Engineer: The target is an ArnR1-like winged helix-turn-helix domain-containing protein, possibly just one domain of it, and the site spans helices and nearby loops.

Target sequence: MEKEDEVRKYLLRKIYKLGAWGKHHVCESNLPKGFPSHLCSLVKDVAHDLKKEGLLVCRPSGHDSQWYLNRNKLKEIEQIIKEFLSK

Starting nanobody, numbered sequentially along the chain: QVQLQESGGGLVQAGGSLRLSCTTSGFTDDIEVISWFRQAPGEEREFVGAIIVLIGITDYADSVKGRFTISRDNAKNTFYLQMNSLKTEDTAVYYCAALESFGNRDPDSYDYWGQGTQVTVSS

Modelled complex:
Amino acid sequence: MEKEDEVRKYLLRKIYKLGAWGKHHVCESNLPKGFPSHLCSLVKDVAHDLKKEGLLVCRPSGHDSQWYLNRNKLKEIEQIIKEFLSK
Amino acid sequence: QVQLQESGGGLVQAGGSLRLSCTTSGFTDDIEVISWFRQAPGEEREFVGAIIVLIGITDYADSVKGRFTISRDNAKNTFYLQMNSLKTEDTAVYYCAALESFGNRDPDSYDYWGQGTQVTVSS
């Protein structure tokens, strides 16, 4: 749906702007941060879809899973979010 | 420099409607969120609603859901707060604010503020 596609791009942009593709990560509980609370389930579903597509990586942790961009896909991710990037 | 100016406040009867405007200038690509807050005398600023600028997704405090709607004009320099079914409890100074980081409801995190516009709802 249109809203799902916007959430997808904004989530990728969020993780990209945080620099989370190596030494940095986003905790799973923080993935919905910045979105309205009623979209929390959608944001998490979108993250899992992006993992299945190979754009995000999830590493289990004791209390909270750690999420990263797949750095081998950085150029593809940059193309997806290009219209949202400001230099 | 980012500047915000509210307008459209006034006196309105309970059950009535009012539309506030937030006119922006100096707006940069770094602005992530525009939010509306309100403050009644002697109280702290209260979150009313927000819009994620890039994607237009909105969020609202429970006390205003279904009655208030945030939108942006086609020129993208004005944000609106449409307030319907107004109650005396909605009486406050309304502020728009801009945030350069990912959204939240804490007024202390917002970077830029307007001067405020008074809304008075009479019974």
């Amino acid at each position: 749906m249109e809203k799902e596609d916007e959430v997808r791009k904004y989530l990728l942009r969020k993780i990209y702007k945080l620099g989370a593709w190596g030494k940095h990560h986003v905790c799973e509980s923080n993935l919905p941060k910045g979105f309205p609370s009623h979209l929390c389930s959608l944001v998490k579903d979108v993250a899992h879809d992006l993992k299945k597509e190979g754009l995000l990586v999830c590493r289990p942790s004791g209390h909270d899973s750690q999420w990263y961009l797949n750095r081998n896909k950085l150029k593809e991710i940059e193309q997806i979010i290009k219209e949202f990037l400001s230099k | 420099q980012v500047q915000l100016q509210e307008s459209g406040g006034g006196l309105v009867q309970a059950g009535g409607s009012l539309r506030l405007s937030c006119t922006t200038s100096g707006f940069t690509d770094d602005i992530e969120v525009i939010s509306w807050f309100r403050q009644a005398p002697g109280e702290e600023r209260e979150f009313v609603g927000a819009i994620i600028v890039l994607i237009g997704i909105t969020d609202y405090a429970d006390s205003v859901k279904g009655r208030f709607t945030i939108s942006r004009d086609n020129a993208k320099n004005t944000f609106y707060l449409q307030m319907n079914s107004l109650k005396t409890e909605d009486t406050a100074v309304y502020y728009c604010a801009a945030l350069e980081s990912f959204g939240n409801r804490d007024p202390d995190s917002y970077d830029y503020w307007g001067q405020g516009t008074q809304v008075t709802v009479s019974s």

Analyst: All structures and binding effects here are computed predictions, not laboratory measurements. Each nanobody mutant is compared with its parent, the best design so far.

Engineer: What does E32R/L54Q/F102N do, with a mutation in each CDR?

Analyst: Predicted affinity decreases sharply, and no reliable pose emerges. The parent's E32 forms salt bridges with target R13 and K17, L54 lies against target R13 and F84, and F102 against target Y10 and K14. Charge repulsion and lost hydrophobic contact may both contribute.

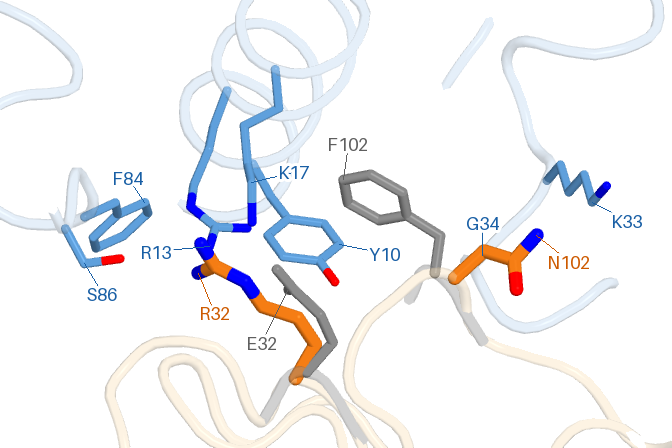
E32R and F102N laid onto the parent's pose near target Y10, R13 and K17, with old side chains gray, new ones orange and target residues blue. The close-ups each come from a single predicted structure, whose polar contacts are dashed; the text follows the consensus of the predictions, so the two can differ.

Engineer: How about I55K in CDR2?

Analyst: It is predicted to destabilize the complex greatly, leaving the pose uncertain. Isoleucine rests against target E6, Y10 and F84, and a charge probably suits those aromatic neighbors poorly.

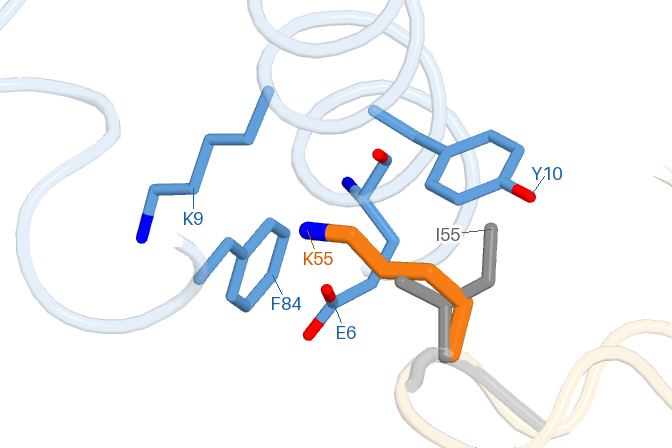
I55K laid onto the parent's pose, with target E6, K9, Y10 and F84.

Engineer: And D29S in CDR1?

Analyst: Predicted affinity is essentially unchanged, so the parent stays. Aspartate touches target S86 while serine has no lasting partner, suggesting that contact is dispensable.

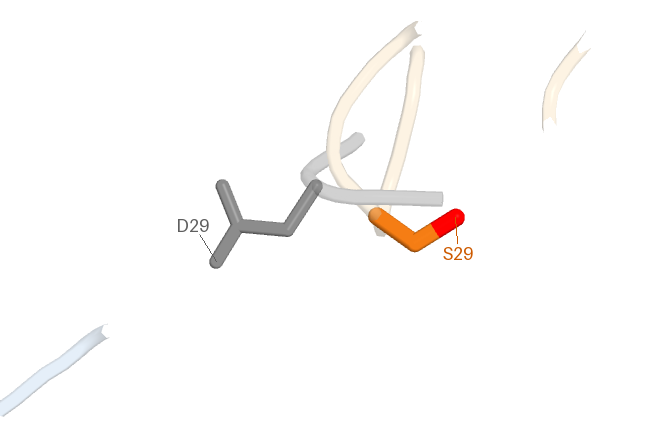
D29S, with the parent laid onto the mutant's pose.

Engineer: What comes of D29P/L54F/I55E?

Analyst: This is expected to be a much weaker binder, and it cannot be placed reliably. Glutamate at 55 would put a negative charge beside target E6, a plausible cause, but the three effects cannot be separated.

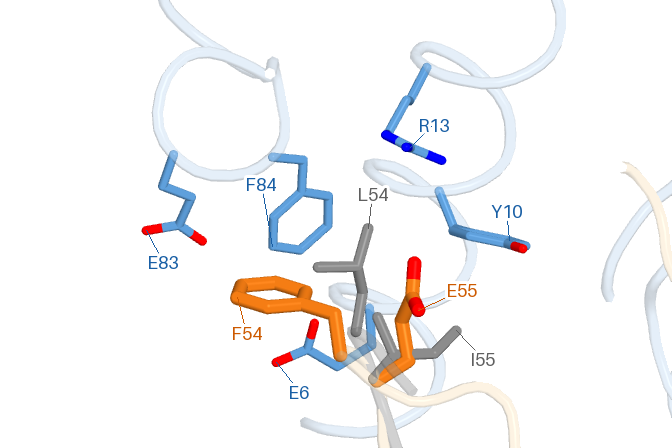
I55E and L54F laid onto the parent's pose, with target E6, Y10, R13 and F84.

Engineer: What about D29S/G103Y/N104T?

Analyst: Predicted affinity increases greatly, and this becomes the parent. In CDR3, glycine 103 only grazes target G34, whereas tyrosine covers the target loop at G34, F35 and P36. Binder I52 also gains target P36. Binder S29 merely brushes target K87 and binder T104 has no consistent partner, so the ring is the likeliest contributor, though it is not isolated here.

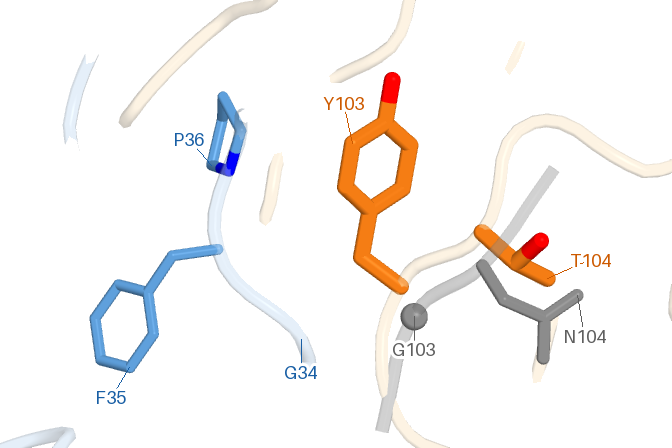
G103Y and N104T with target G34, F35 and P36.

Engineer: How does L54S fare in CDR2?

Analyst: Predicted affinity is much lower. Leucine leans on target R13 and F84, while serine only skims target Y10 and F84. It is probably too small and polar to cover that surface.

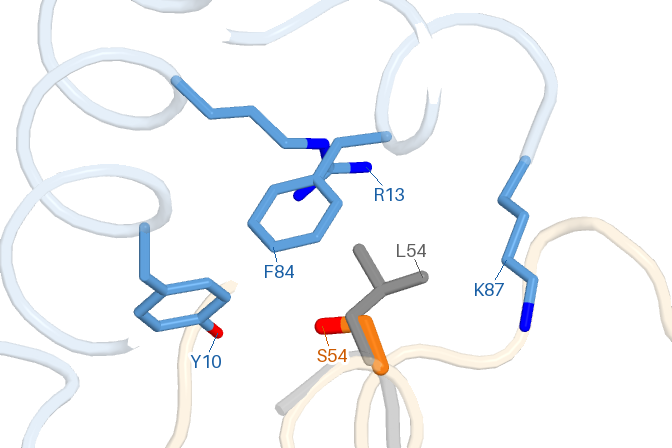
L54S with target Y10, R13, F84 and K87.

Engineer: And S101G in CDR3?

Analyst: The complex is predicted to be about as stable, and the parent is kept. Neither residue engages the target steadily, and a new contact between binder L54 and target L85 brings no evident benefit.

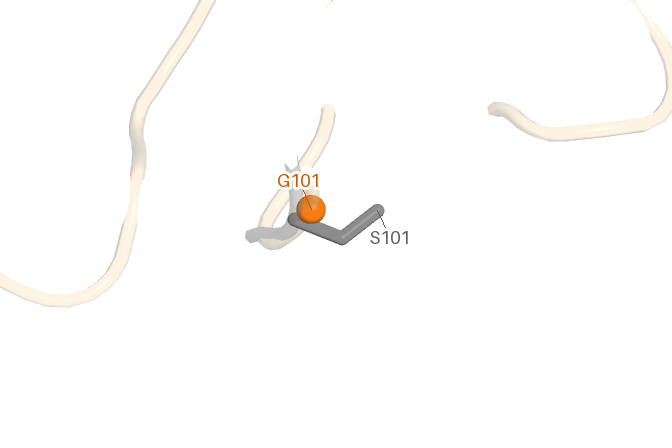
A close-up of S101G.

Engineer: What happens with Y103I?

Analyst: Predicted affinity decreases steeply. Isoleucine still reaches target G34, F35 and P36, so the contacts explain little, although binder I52 loses target P36 and binder F102 gains target K33 and G34. A flat ring may fit this loop better than a branched chain.

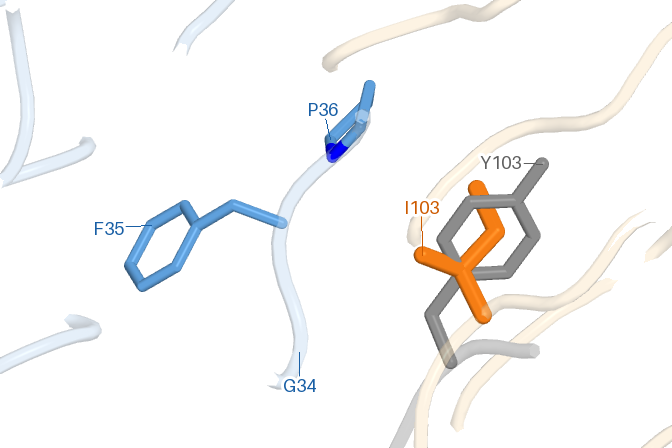
Y103I with target G34, F35 and P36.

Engineer: How about I57W in CDR2?

Analyst: It is predicted to stabilize the complex and is carried forward. Isoleucine meets only target P36 and L39. Tryptophan keeps both, adds target E6, V7, Y10 and F35, and hydrogen-bonds to that E6. Its broad ring seems to bridge the helix and the loop. Nearby, binder D59 gains hydrogen bonds to target S37, while binder I55 loses target Y10.

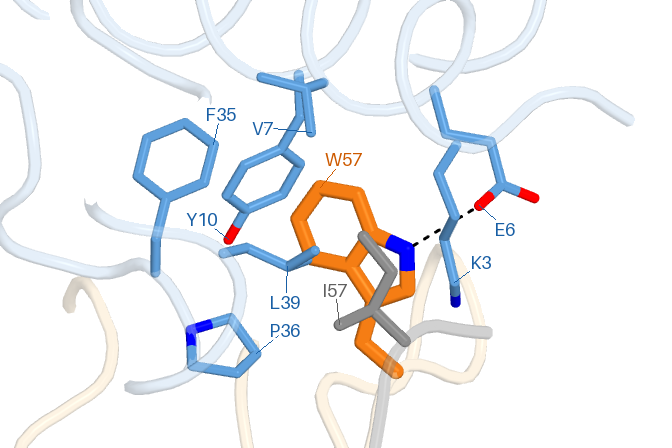
I57W with target E6, V7, Y10, F35, P36 and L39.

Engineer: What does S29T/D59E/Y103F do?

Analyst: Predicted affinity holds about level, so the parent remains. Binder T29 makes no steady contact, and E59 preserves the hydrogen bonds to target S37. Phenylalanine at 103 retains only target G34, yet is tolerated in this combination, suggesting the tyrosine hydroxyl is not essential.

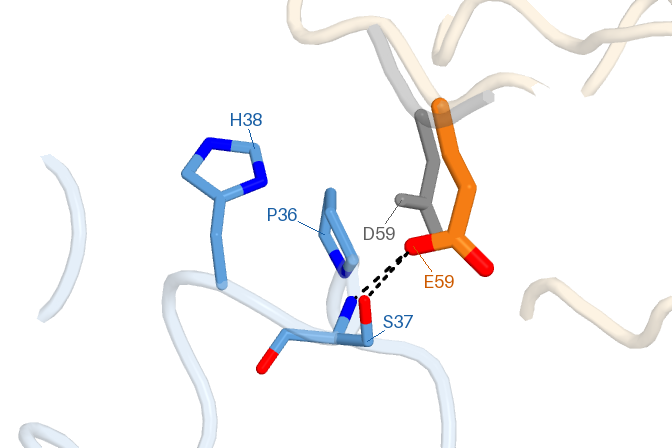
D59E with target P36, S37 and H38.

Engineer: And D59L in CDR2?

Analyst: That mutant is expected to be a far weaker binder. Leucine still touches target P36, but cannot replace aspartate's hydrogen bonds to the backbone and side chain of target S37. Binder E32 also loses its hydrogen bond to target Y10, and binder Y103 loses target F35, so the disturbance appears to spread.

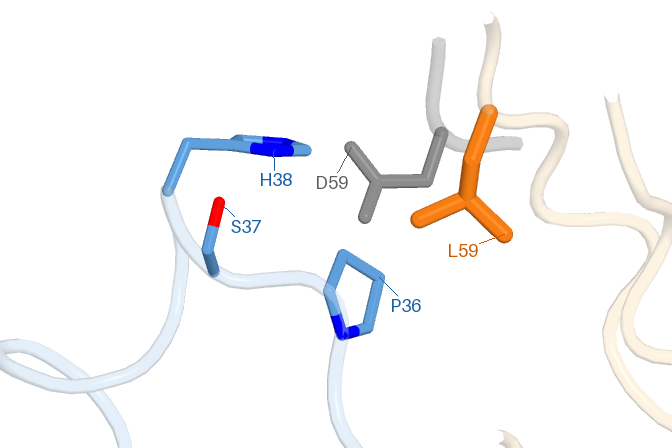
D59L with target P36, S37 and H38.

Engineer: What about I52V, also in CDR2?

Analyst: Predicted affinity is lower. Both side chains contact target Y10 and P36, so no lost partner explains it. Valine, one carbon smaller, may fill the space less snugly.

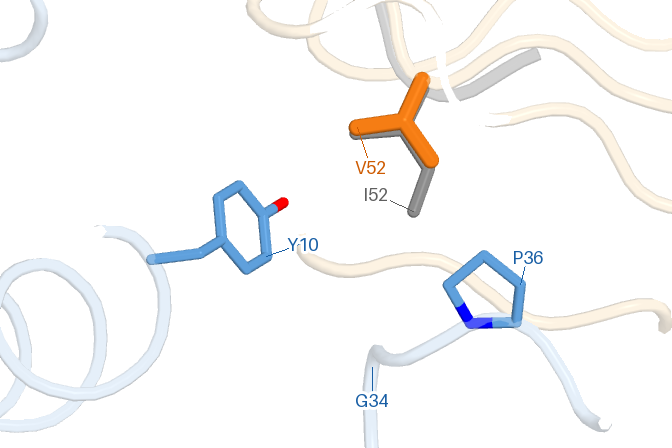
I52V with target Y10, G34 and P36.

Engineer: How does F102L fare in CDR3?

Analyst: It is predicted to destabilize the complex. Phenylalanine lies against target Y10, K14 and K17, while leucine meets target K14 and G34. Binder E32 gains a salt bridge to target K17 but loses its hydrogen bond to target Y10. Reduced engagement of that tyrosine is a likely cost.

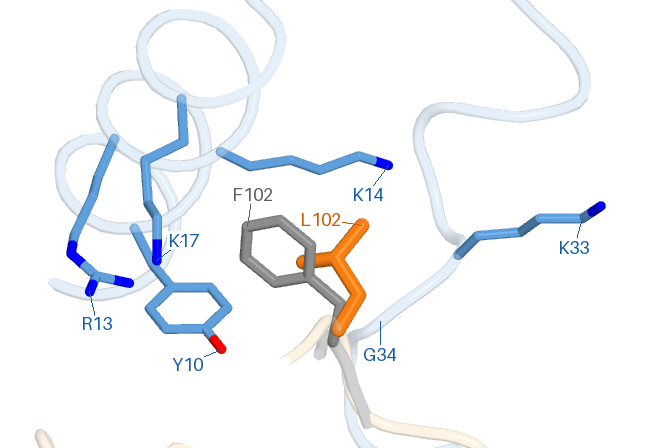
F102L with target Y10, K14, K17 and G34.

Engineer: What happens with I55F?

Analyst: Predicted affinity is higher, making this the parent. Isoleucine at this stage touches only target E6, whereas phenylalanine also reaches target K9, Y10 and F84. A larger, uncharged ring probably suits those aromatics and the lysine's hydrocarbon stem.

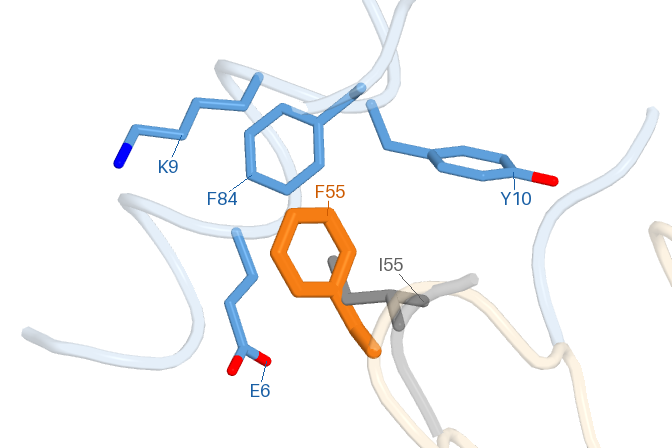
I55F with target E6, K9, Y10 and F84.

Engineer: And D59S?

Analyst: Predicted affinity decreases. Serine hardly reaches target P36, and the hydrogen bonds to target S37 disappear. Polarity alone seems insufficient without the reach or charge of aspartate or glutamate.

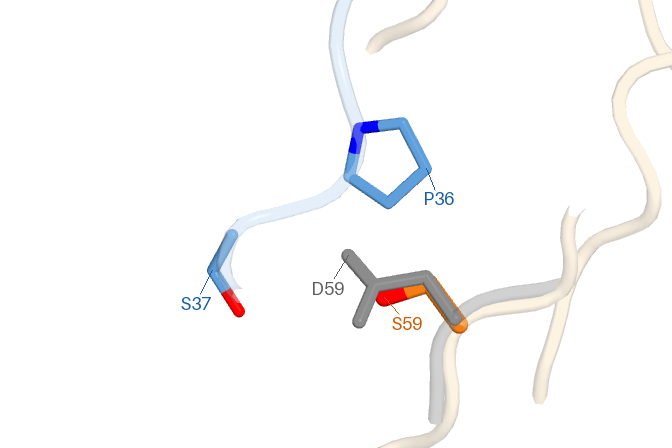
D59S with target P36 and S37.

Engineer: What does D108G do in CDR3?

Analyst: It leaves predicted affinity about the same and is not adopted. Neither residue has a persistent partner on the target, which probably explains the tolerance.

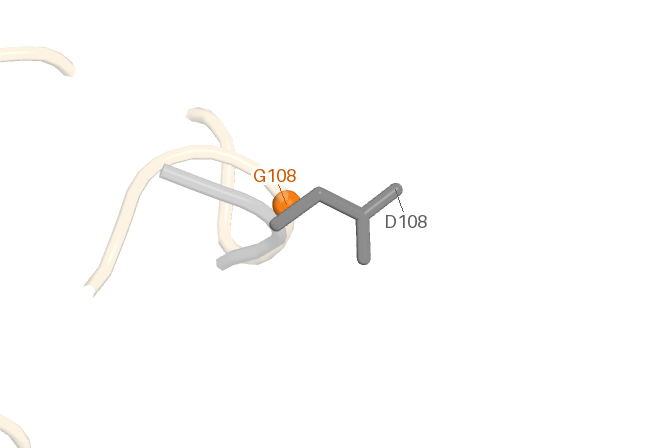
A close-up of D108G.

Engineer: How about W57S?

Analyst: The mutation is predicted to destabilize the complex severely, and no dependable pose remains. Serine presumably cannot span the surface that tryptophan covers, from target E6 and Y10 across to P36 and L39.

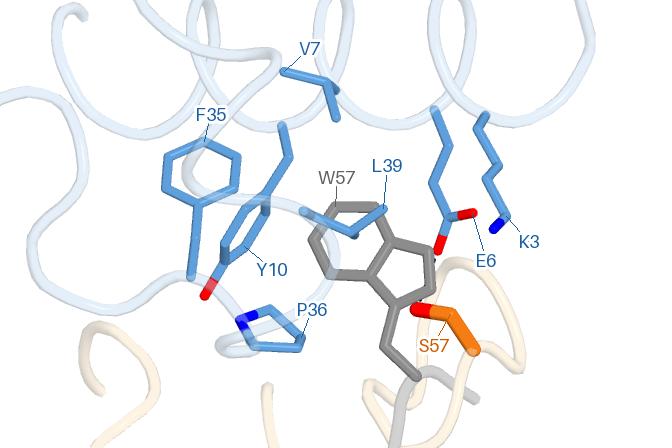
W57S with target E6, V7, Y10, F35, P36 and L39.

Engineer: What comes of L54Q?

Analyst: It is expected to be a weaker binder. Glutamine keeps leucine's contacts with target Y10, R13 and F84 and even adds a hydrogen bond to that arginine. The bond may not repay the cost of pulling a polar amide out of water.

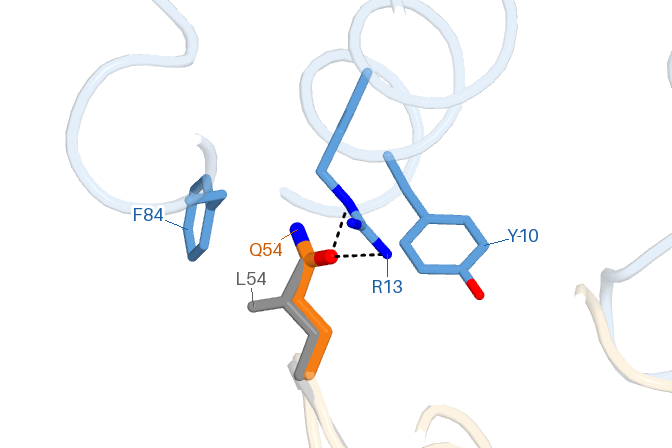
L54Q with target Y10, R13 and F84.

Engineer: Which design is best overall?

Analyst: The one carrying D29S/I55F/I57W/G103Y/N104T. Its predicted affinity is far higher than the starting nanobody's, and its interface is modelled with confidence.

Its sequence: QVQLQESGGGLVQAGGSLRLSCTTSGFTSDIEVISWFRQAPGEEREFVGAIIVLFGWTDYADSVKGRFTISRDNAKNTFYLQMNSLKTEDTAVYYCAALESFYTRDPDSYDYWGQGTQVTVSS

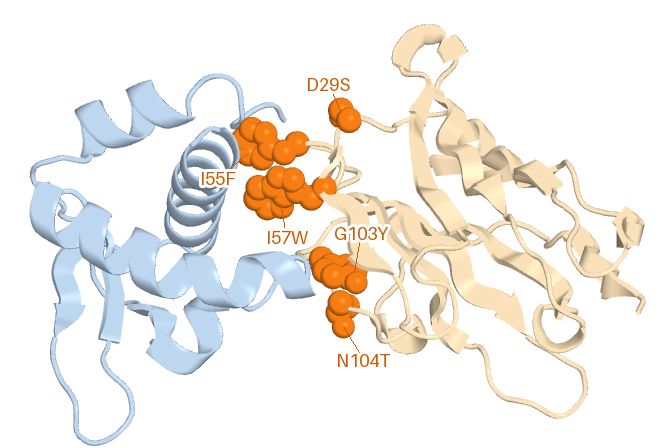
The whole final complex, with the target pale blue, the binder pale orange and side chains that differ from the start as orange spheres.

Engineer: What does this target want from a binder?

Analyst: The predictions favor hydrophobic coverage around target Y10 and the target's G34 to P36 loop. In CDR2, that means tryptophan at 57, phenylalanine at 55, leucine at 54 and isoleucine at 52. In CDR3, it means aromatic rings at 102 and 103. Polar contacts flank this core: an acidic residue at 59 hydrogen-bonds to target S37, and binder E32 pairs with target Y10 and R13, although position 32 is never mutated alone.

The predictions disfavor charge at 55, polar replacements at 54, smaller side chains at 52 or 57, aliphatic substitutes for the CDR3 rings, and loss of the carboxylate at 59. Binder positions 29, 101 and 108 appear to matter little.